The site on this hemagglutinin from Lactiplantibacillus plantarum poses a mixed chemical problem. Nonpolar side chains lie among acidic, basic and amide groups, so a binder has to cover the greasy surface without stripping water from polar groups that it cannot pair. The starting design is a 66-residue minibinder. All structures and outcomes here are computed predictions, not experimental measurements.

Target sequence: MWDDVKPTQPDNPKSKIPKSFELDVNGEKIWVNPNATKHMVEYSRRKVIPEGEITESQKITEQQLLTSLRAAVKEAMSRGYTYEVPIRIDNWELIFSSPRRVGQLPVLIHARYIP

Starting binder sequence: MTEEQKKATIAFFRELKRRGIEKDSLEGFLLFKAWAAANPEKVPNLPAGVNYLLGLELFEEYEAQQ

Backbone model:
């Protein structure tokens, strides 16, 4: 999983999830935007007080989230997604958007895990 | 974004906040998309997802200055 994640910004505060990163799914890449990663961190820290340090439980949850996200994105790519149209895959709410500029990657602008 | 587009976009997100709708939720995005489609002059001529991210950045900056 982590080999498929290339950070493009530093980690979110008190988290090991980068604020933004490129996600590689079998050679097909998307850019995971800070709006998406903040929802992931909100979930992974849901049982930690705001001032609390990152916990081992949180680290495990974050690894599970990234593995699960990759699987959901892989499925979205397989089904075909439409930009700006929400798609629900497993427990993930996902919204993809077109690249901000020509030649840039498609953007995951929303990724909320709702078990 | 023009100054008028910035003002309109900020007003949109302030209204979401007044209603208790999270700007970065699914509902927040869908409301933005519908609003921008109904008011094309109030946003840049860019895809809805791109305008939404620009709007979120703009609103975060606006709130930091309050």
């Amino acid at each position: 999983m982590w080999d498929d994640v290339k950070p493009t910004q530093p980690d979110n505060p008190k988290s090991k999830i980068p604020k933004s990163f490129e996600l590689d799914v079998n050679g097909e890449k998307i850019w995971v935007n800070p709006n998406a990663t903040k929802h992931m961190v909100e979930y992974s820290r849901r049982k930690v007080i705001p001032e609390g340090e990152i916990t081992e439980s949180q680290k495990i949850t974050e690894q599970q989230l990234l593995t699960s996200l990759r699987a959901a994105v892989k499925e979205a790519m397989s089904r075909g997604y439409t930009y700006e149209v929400p798609i629900r895959i497993d427990n993930w709410e996902l919204i993809f958007s077109s690249p901000r500029r020509v030649g840039q990657l498609p953007v995951l602008i929303h990724a909320r895990y709702i078990p | 974004m023009t100054e008028e587009q910035k003002k309109a976009t900020i007003a949109f997100f302030r209204e979401l906040k007044r209603r208790g709708i999270e700007k970065d939720s699914l509902e927040g995005f869908l409301l933005f998309k519908a609003w921008a489609a109904a008011n094309p002059e109030k946003v840049p001529n860019l895809p809805a997802g791109v305008n939404y991210l620009l709007g979120l950045e703009l609103f975060e900056e606006y709130e930091a200055q309050q």

Each trial mutates the parent sequence, meaning the best binder design so far, and is compared with it.

## Trial 1: K33S

Binder K33, in helix 2, hydrogen-bonds to the backbone of target E84. In the presence of K33S, predicted binding appears diminished. The variant has no reliable pose, but serine is plausibly too short to reach that backbone. The parent sequence keeps K33.

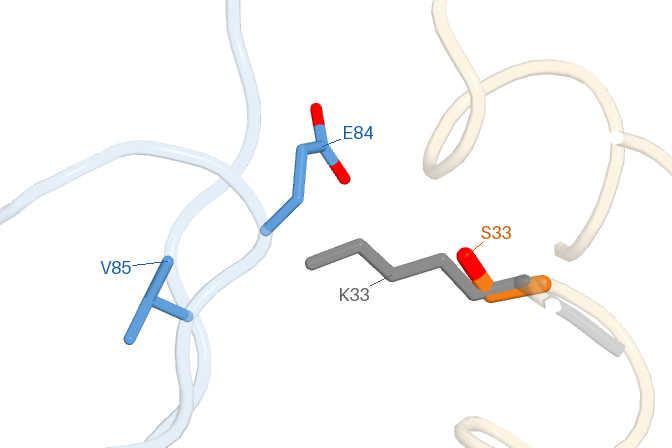
K33S beside target E84 and V85, with the old side chain gray, the new one orange and target residues blue. Each close-up shows one of several predicted models, with close polar atoms joined by dashes; the text goes by what most predictions agree on, which may be fewer bonds.

## Trial 2: P47Q

Binder P47, in a loop, grazes target E84 and S98. With P47Q in place, modelled binding is about the same as for the parent sequence. Glutamine adds a hydrogen bond to target S98, which may only repay the cost of ordering a flexible side chain. The mutation is not kept.

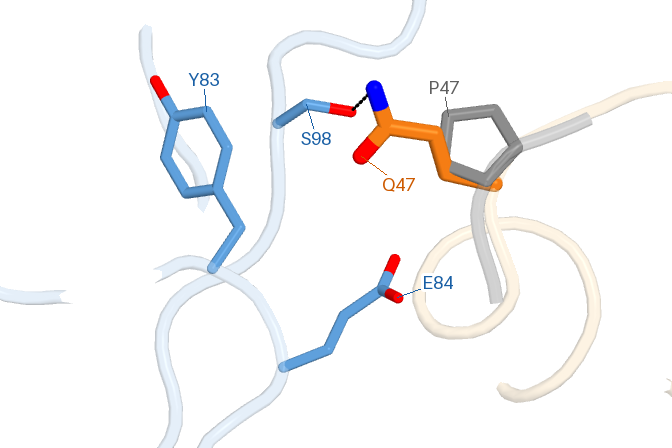
P47Q with target Y83, E84 and S98.

## Trial 3: A48P

Binder A48, in helix 3, makes marginal contact with target E84. With the parent sequence as the reference, A48P keeps predicted affinity at baseline. Proline rests against target E84, while binder D24 stops packing against target K38, and the two changes may cancel. Alanine stays.

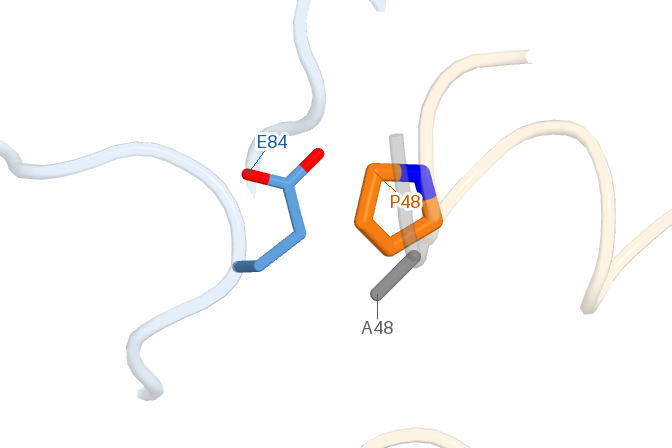
A48P next to target E84.

## Trial 4: F29L+P47N+L53I

Binder F29, in helix 2, lies against target E84, I95 and I109. Binder P47 skims target E84 and S98, and binder L53, in helix 3, meets target N33, N35 and I109. After F29L+P47N+L53I, the binder is expected to show a large loss in affinity. No dependable pose emerges. Removing the aromatic ring may leave the target isoleucines poorly covered, but the three effects cannot be separated. None of the mutations is retained.

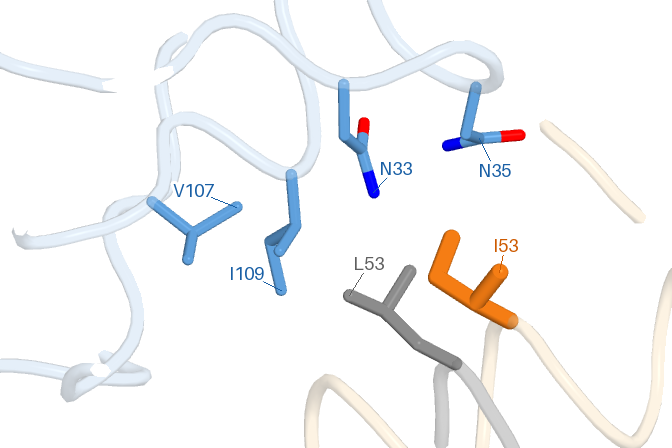
L53I among target N33, N35, V107 and I109.

## Trial 5: E22Q+L53N

Binder loop residue E22 forms a salt bridge with target R112, and binder L53 contacts target N33, N35 and I109. In the presence of E22Q+L53N, computed binding appears greatly diminished. The variant cannot be placed with confidence. The lost charge pair, reduced cover for target I109, or both could be responsible. The parent sequence stands.

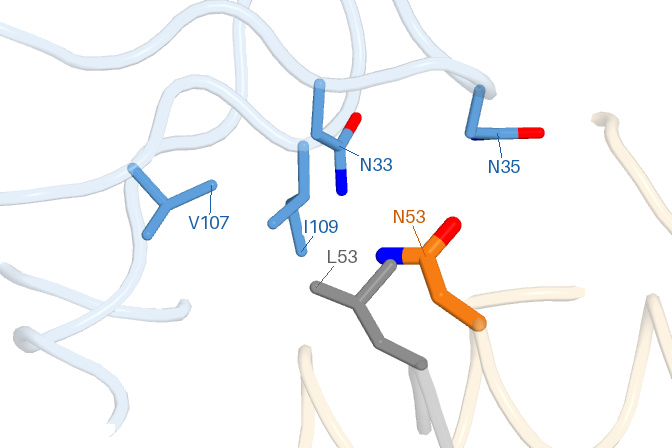
L53N with target N33, N35, V107 and I109.

## Trial 6: V50F+Y52Q

In binder helix 3, V50 leans on target R100, while Y52 brushes target N35 and I109. With V50F+Y52Q in place, predicted binding is far weaker than for the parent sequence. The bound geometry is uncertain. Phenylalanine may be too bulky beside the arginine, or the tyrosine may support the binder's own fold. Both mutations are dropped.

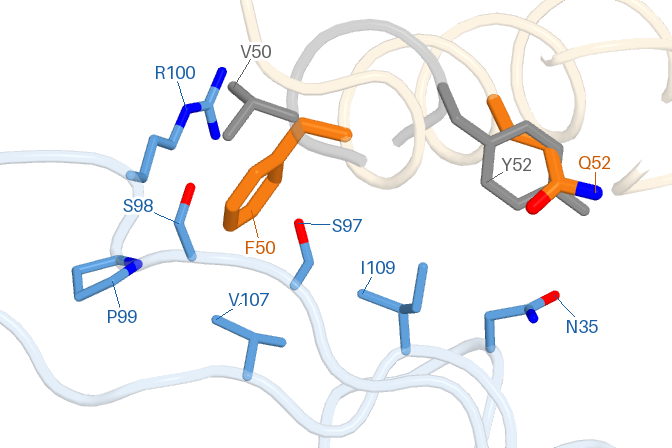
V50F+Y52Q near target N35, S97, R100 and I109.

## Trial 7: L26V+F29Y

In binder helix 2, L26 sits against target P86, E93 and I95, and its neighbor F29 against target E84, I95 and I109. With the parent sequence as the baseline, L26V+F29Y raises predicted affinity.

Valine now contacts target P86, E93 and H110. Tyrosine keeps the ring's contacts, adds target P86, and hydrogen-bonds to both the side chain and backbone of target E84. Pairing polar groups while preserving nonpolar cover is a likely benefit, although neither mutation is tested alone. Both enter the parent sequence.

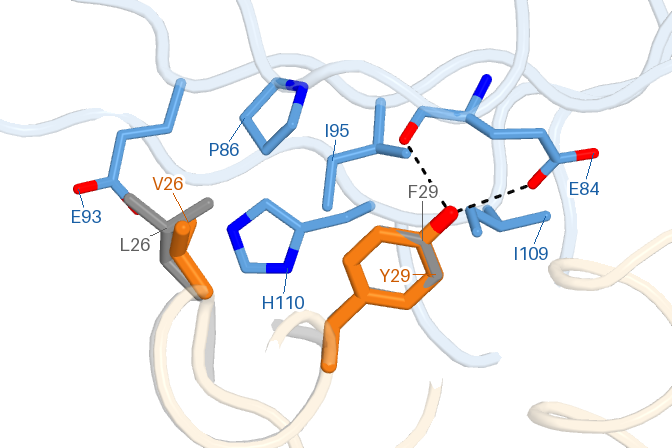
L26V+F29Y against target E84, P86, E93, I95, I109 and H110.

## Trial 8: E60K

Binder E60, in helix 3, only just reaches target K38. After E60K, the binder is predicted to show parity in affinity with the parent sequence. The new lysine has no persistent target contact and probably turns toward solvent, where reversing the charge costs little. Glutamate stays.

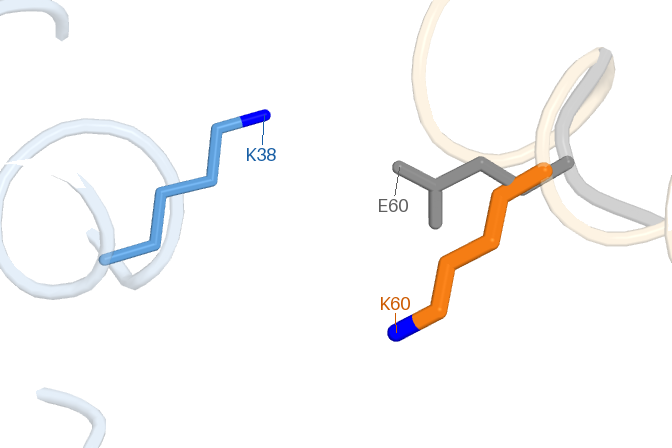
E60K near target K38.

## Trial 9: Y29I+L46I+G49N

Binder Y29 hydrogen-bonds to target E84 and covers target P86, I95 and I109. Binder loop residue L46 has no lasting target contact, and binder G49, in helix 3, bonds through its backbone to target E84. In the presence of Y29I+L46I+G49N, modelled binding appears sharply diminished. There is no trustworthy pose. Isoleucine cannot replace the tyrosine's hydrogen bonds, and asparagine may crowd the glycine's close approach, so disrupted bonding to target E84 is one possible cause. The set is discarded.

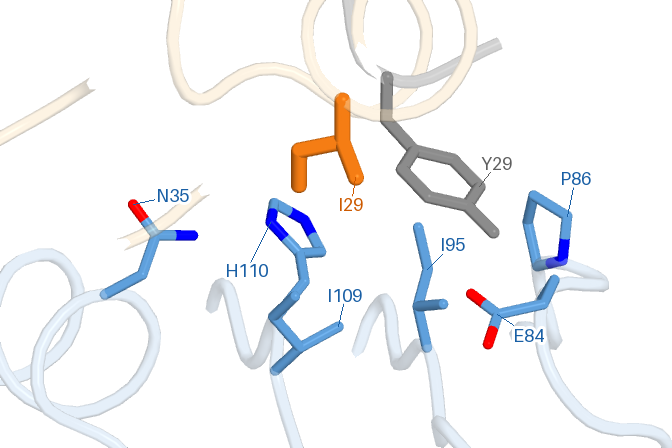
Y29I facing target E84, P86, I95 and I109.

## Trial 10: D24Q+P47H+A48K

Binder loop residue D24 forms a salt bridge with target K38 and a backbone hydrogen bond to target H39, though it lies near the like-charged target E42. Binder P47 lightly touches target E84 and S97 through P99, and binder A48 rests on target E84. With D24Q+P47H+A48K in place, computed binding is much weaker than for the parent sequence. The pose is unresolved. Losing the salt bridge may hurt, as may adding two larger side chains near target E84. The parent sequence is unchanged.

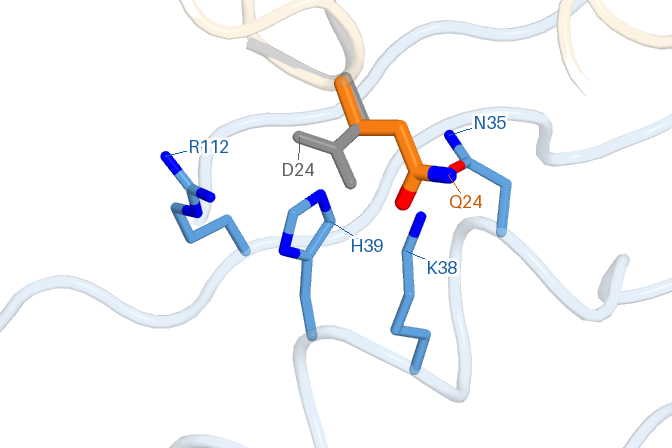
D24Q, laid onto the earlier design's pose, with target N35, K38, H39 and R112.

## Trial 11: V26H+G49I+L56Q

Binder V26 contacts target P86, E93 and H110, and the backbone of binder G49 bonds to target E84. Binder L56, in helix 3, grazes target N35. Relative to the parent sequence, V26H+G49I+L56Q greatly lowers predicted affinity. No convincing complex is modelled. Extra bulk at binder position 26 or 49 could obstruct the fit, and the loss of leucine may also contribute. None is carried forward.

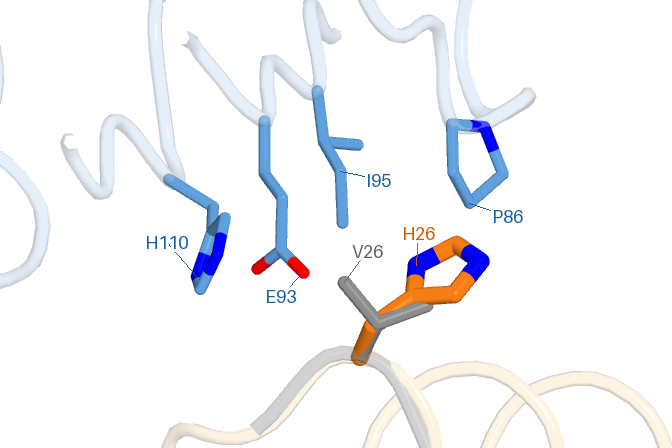
V26H, superimposed on the earlier design's pose, with target P86, E93, I95 and H110.

## Trial 12: K23Y+P47S+A48P

Binder loop residue K23 has no stable target partner. Binder P47 skims target E84 and S97 through P99, while binder A48 lies against target E84. After K23Y+P47S+A48P, the binder is expected to show a gain in affinity over the parent sequence.

Serine hydrogen-bonds to target S97 and S98, the new proline maintains contact with target E84, and tyrosine finds no lasting partner. A small hydroxyl may suit the target serines, while proline may stiffen the start of binder helix 3. A48P alone is neutral in the predictions for the starting design, so the credit stays with the combination. All three mutations join the parent sequence.

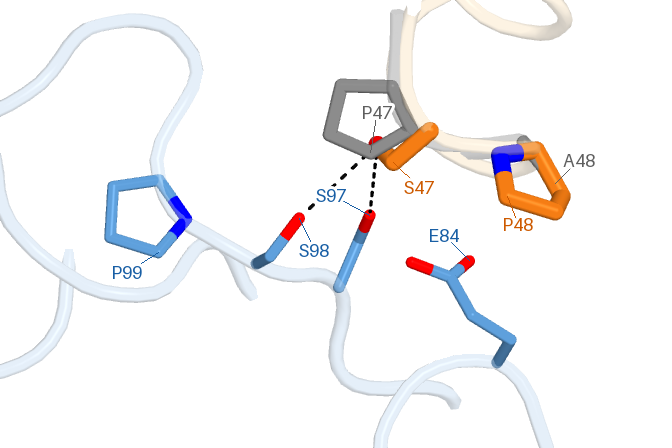
P47S+A48P beside target E84, S97, S98 and P99.

## Trial 13: V26Y+L56R

Binder V26 sits against target P86, E93 and H110, and binder L56 now rests on target N35. In the presence of V26Y+L56R, predicted binding appears severely diminished. Without a reliable pose, the cause is conjectural: tyrosine may overfill the valine's space, or arginine may bring positive charge too near target K38. Neither is kept.

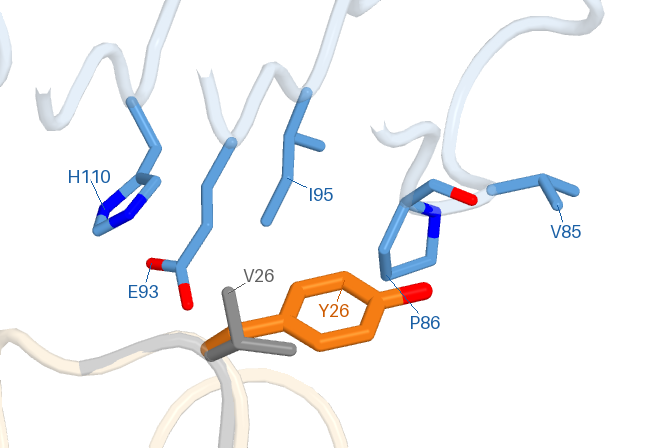
V26Y, overlaid on the earlier design's pose, with target P86, E93, I95 and H110.

## Trial 14: E22R

Binder E22 pairs with target R112 in a salt bridge. With E22R in place, modelled binding is far weaker than for the parent sequence. The new arginine holds no consistent target contact. This single mutation suggests that charge complementarity matters here, although it cannot distinguish lost attraction from added repulsion. Glutamate stays.

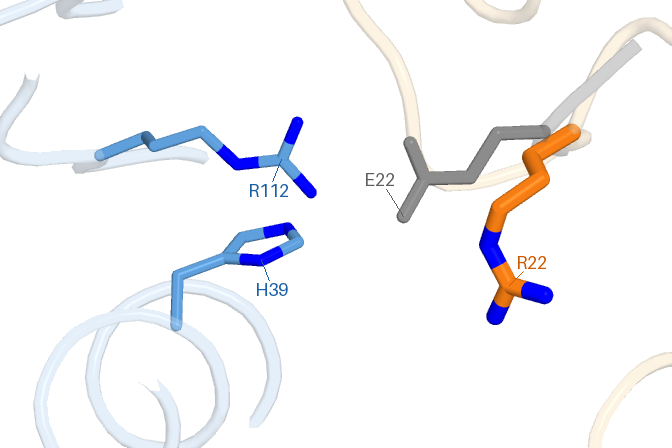
E22R near target H39 and R112.

## Trial 15: L53Q

Binder L53 lies against target N33 and I109. Compared with the parent sequence, L53Q keeps computed affinity at baseline. Glutamine hydrogen-bonds to target N33 and R100 and still contacts target I109. Elsewhere, binder D24 gains a backbone bond to target H110 and binder E57 a salt bridge to target R100, while binder S47 loses its bond to target S97. That loss and the cost of desolvating polar groups may offset the gains. The mutation is not adopted.

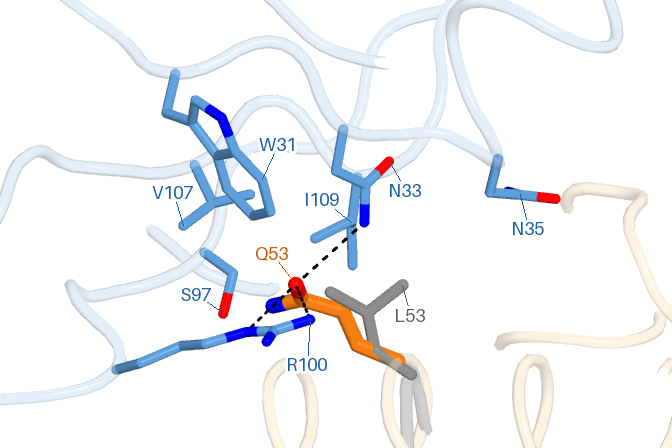
L53Q among target N33, S97, R100 and I109.

## Trial 16: L30K+E60D

Binder L30, in helix 2, covers target P86, and binder E60 now forms a salt bridge with target K38. After L30K+E60D, the binder is predicted to show a steep loss in affinity. Each new side chain scarcely reaches its partner, the hydrogen bonds of binder D24 rearrange, and binder V26 leaves target H110. Since an earlier parent tolerates E60K, lost nonpolar cover of the proline is the likelier cause, but it is not isolated. Both mutations are dropped.

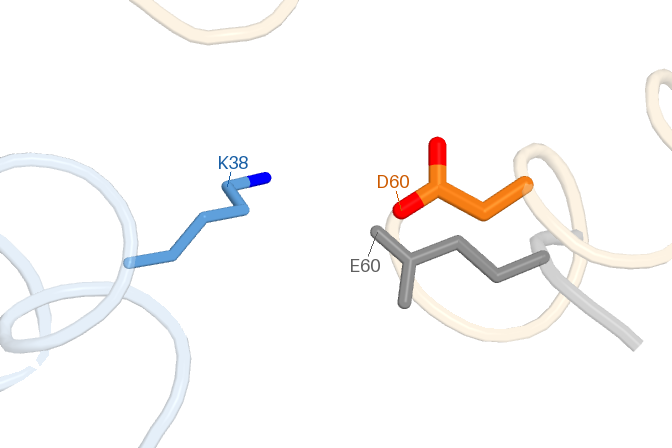
E60D beside target K38.

## Trial 17: L56K

Binder L56 leans on target N35. In the presence of L56K, predicted binding appears strongly diminished. Lysine hydrogen-bonds to target N35 but brings its charge close to target K38. Binder D24 rearranges its bonds, binder V26 loses target H110, and binder L53 loses target N33. Repulsion and loosened packing probably outweigh the new bond. Leucine stays.

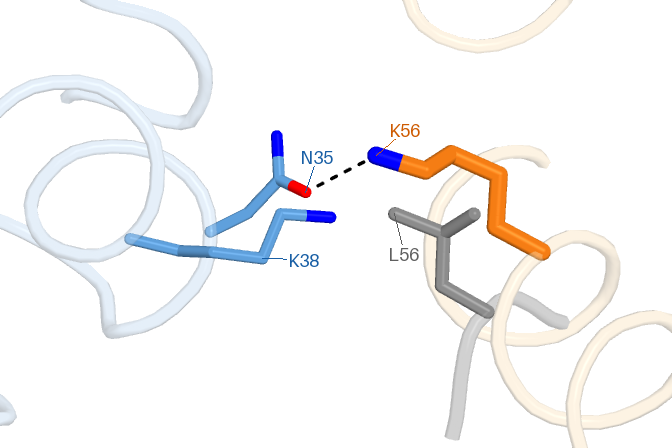
L56K with target N35 and K38.

## Trial 18: L53I

Binder L53 contacts target N33 and I109. With L53I in place, modelled binding is stronger than for the parent sequence. Isoleucine touches the same two residues, so the contacts do not explain the gain; its branching may simply fit better. The result suggests that the loss in trial 4 stems from the accompanying mutations or the different parent. L53I is kept.

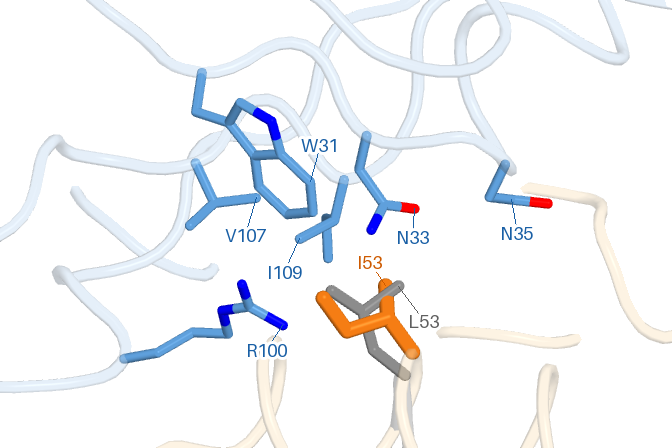
L53I among target W31, N33, N35, R100, V107 and I109.

## The resulting design

The best design carries K23Y+L26V+F29Y+P47S+A48P+L53I, and its predicted binding is far better than that of the starting design, with a confidently modelled interface.

Final binder sequence: MTEEQKKATIAFFRELKRRGIEYDSVEGYLLFKAWAAANPEKVPNLSPGVNYILGLELFEEYEAQQ

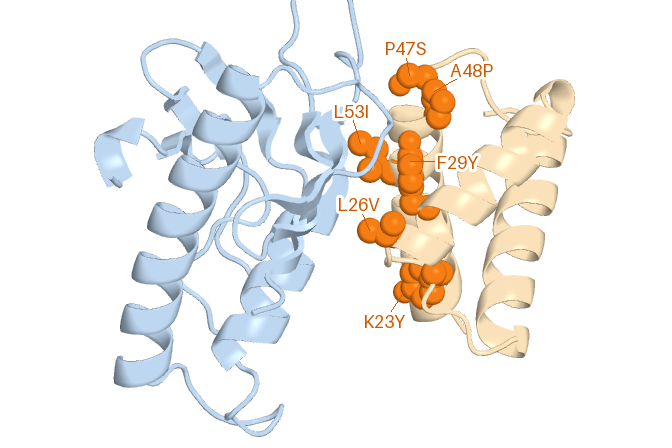
The whole final complex, with the target pale blue, the binder pale orange and side chains that differ from the start as orange spheres.

## What this target wants

The predictions favor close nonpolar cover of target P86, I95 and I109, together with hydrogen bonds to target E84. On the binder, that means compact valine at 26 combined with tyrosine at 29, leucine at 30 and isoleucine at 53. Binder Y29, K33 and the backbone of G49 supply the bonds to target E84. Nearby, binder S47 and P48 are favored as part of a set that includes Y23.

Around this core, the predictions favor acidic binder residues opposite target bases: most clearly at 22, facing target R112, and probably at 24, facing target K38. The evidence for an acid at binder position 60 is mixed. Binder V50 and L56 offer modest nonpolar surfaces to target R100 and N35.

The clearest things to avoid in the binder are positive charge at 22 or 56 and shortening K33 to serine. Bulk at 26, 49 or 50, lysine at 30 and loss of the ring at 29 also look unfavorable, though each is tested only in combination. An extra hydrogen bond does not by itself raise predicted affinity, so it is worth little if it costs packing or brings like charges together.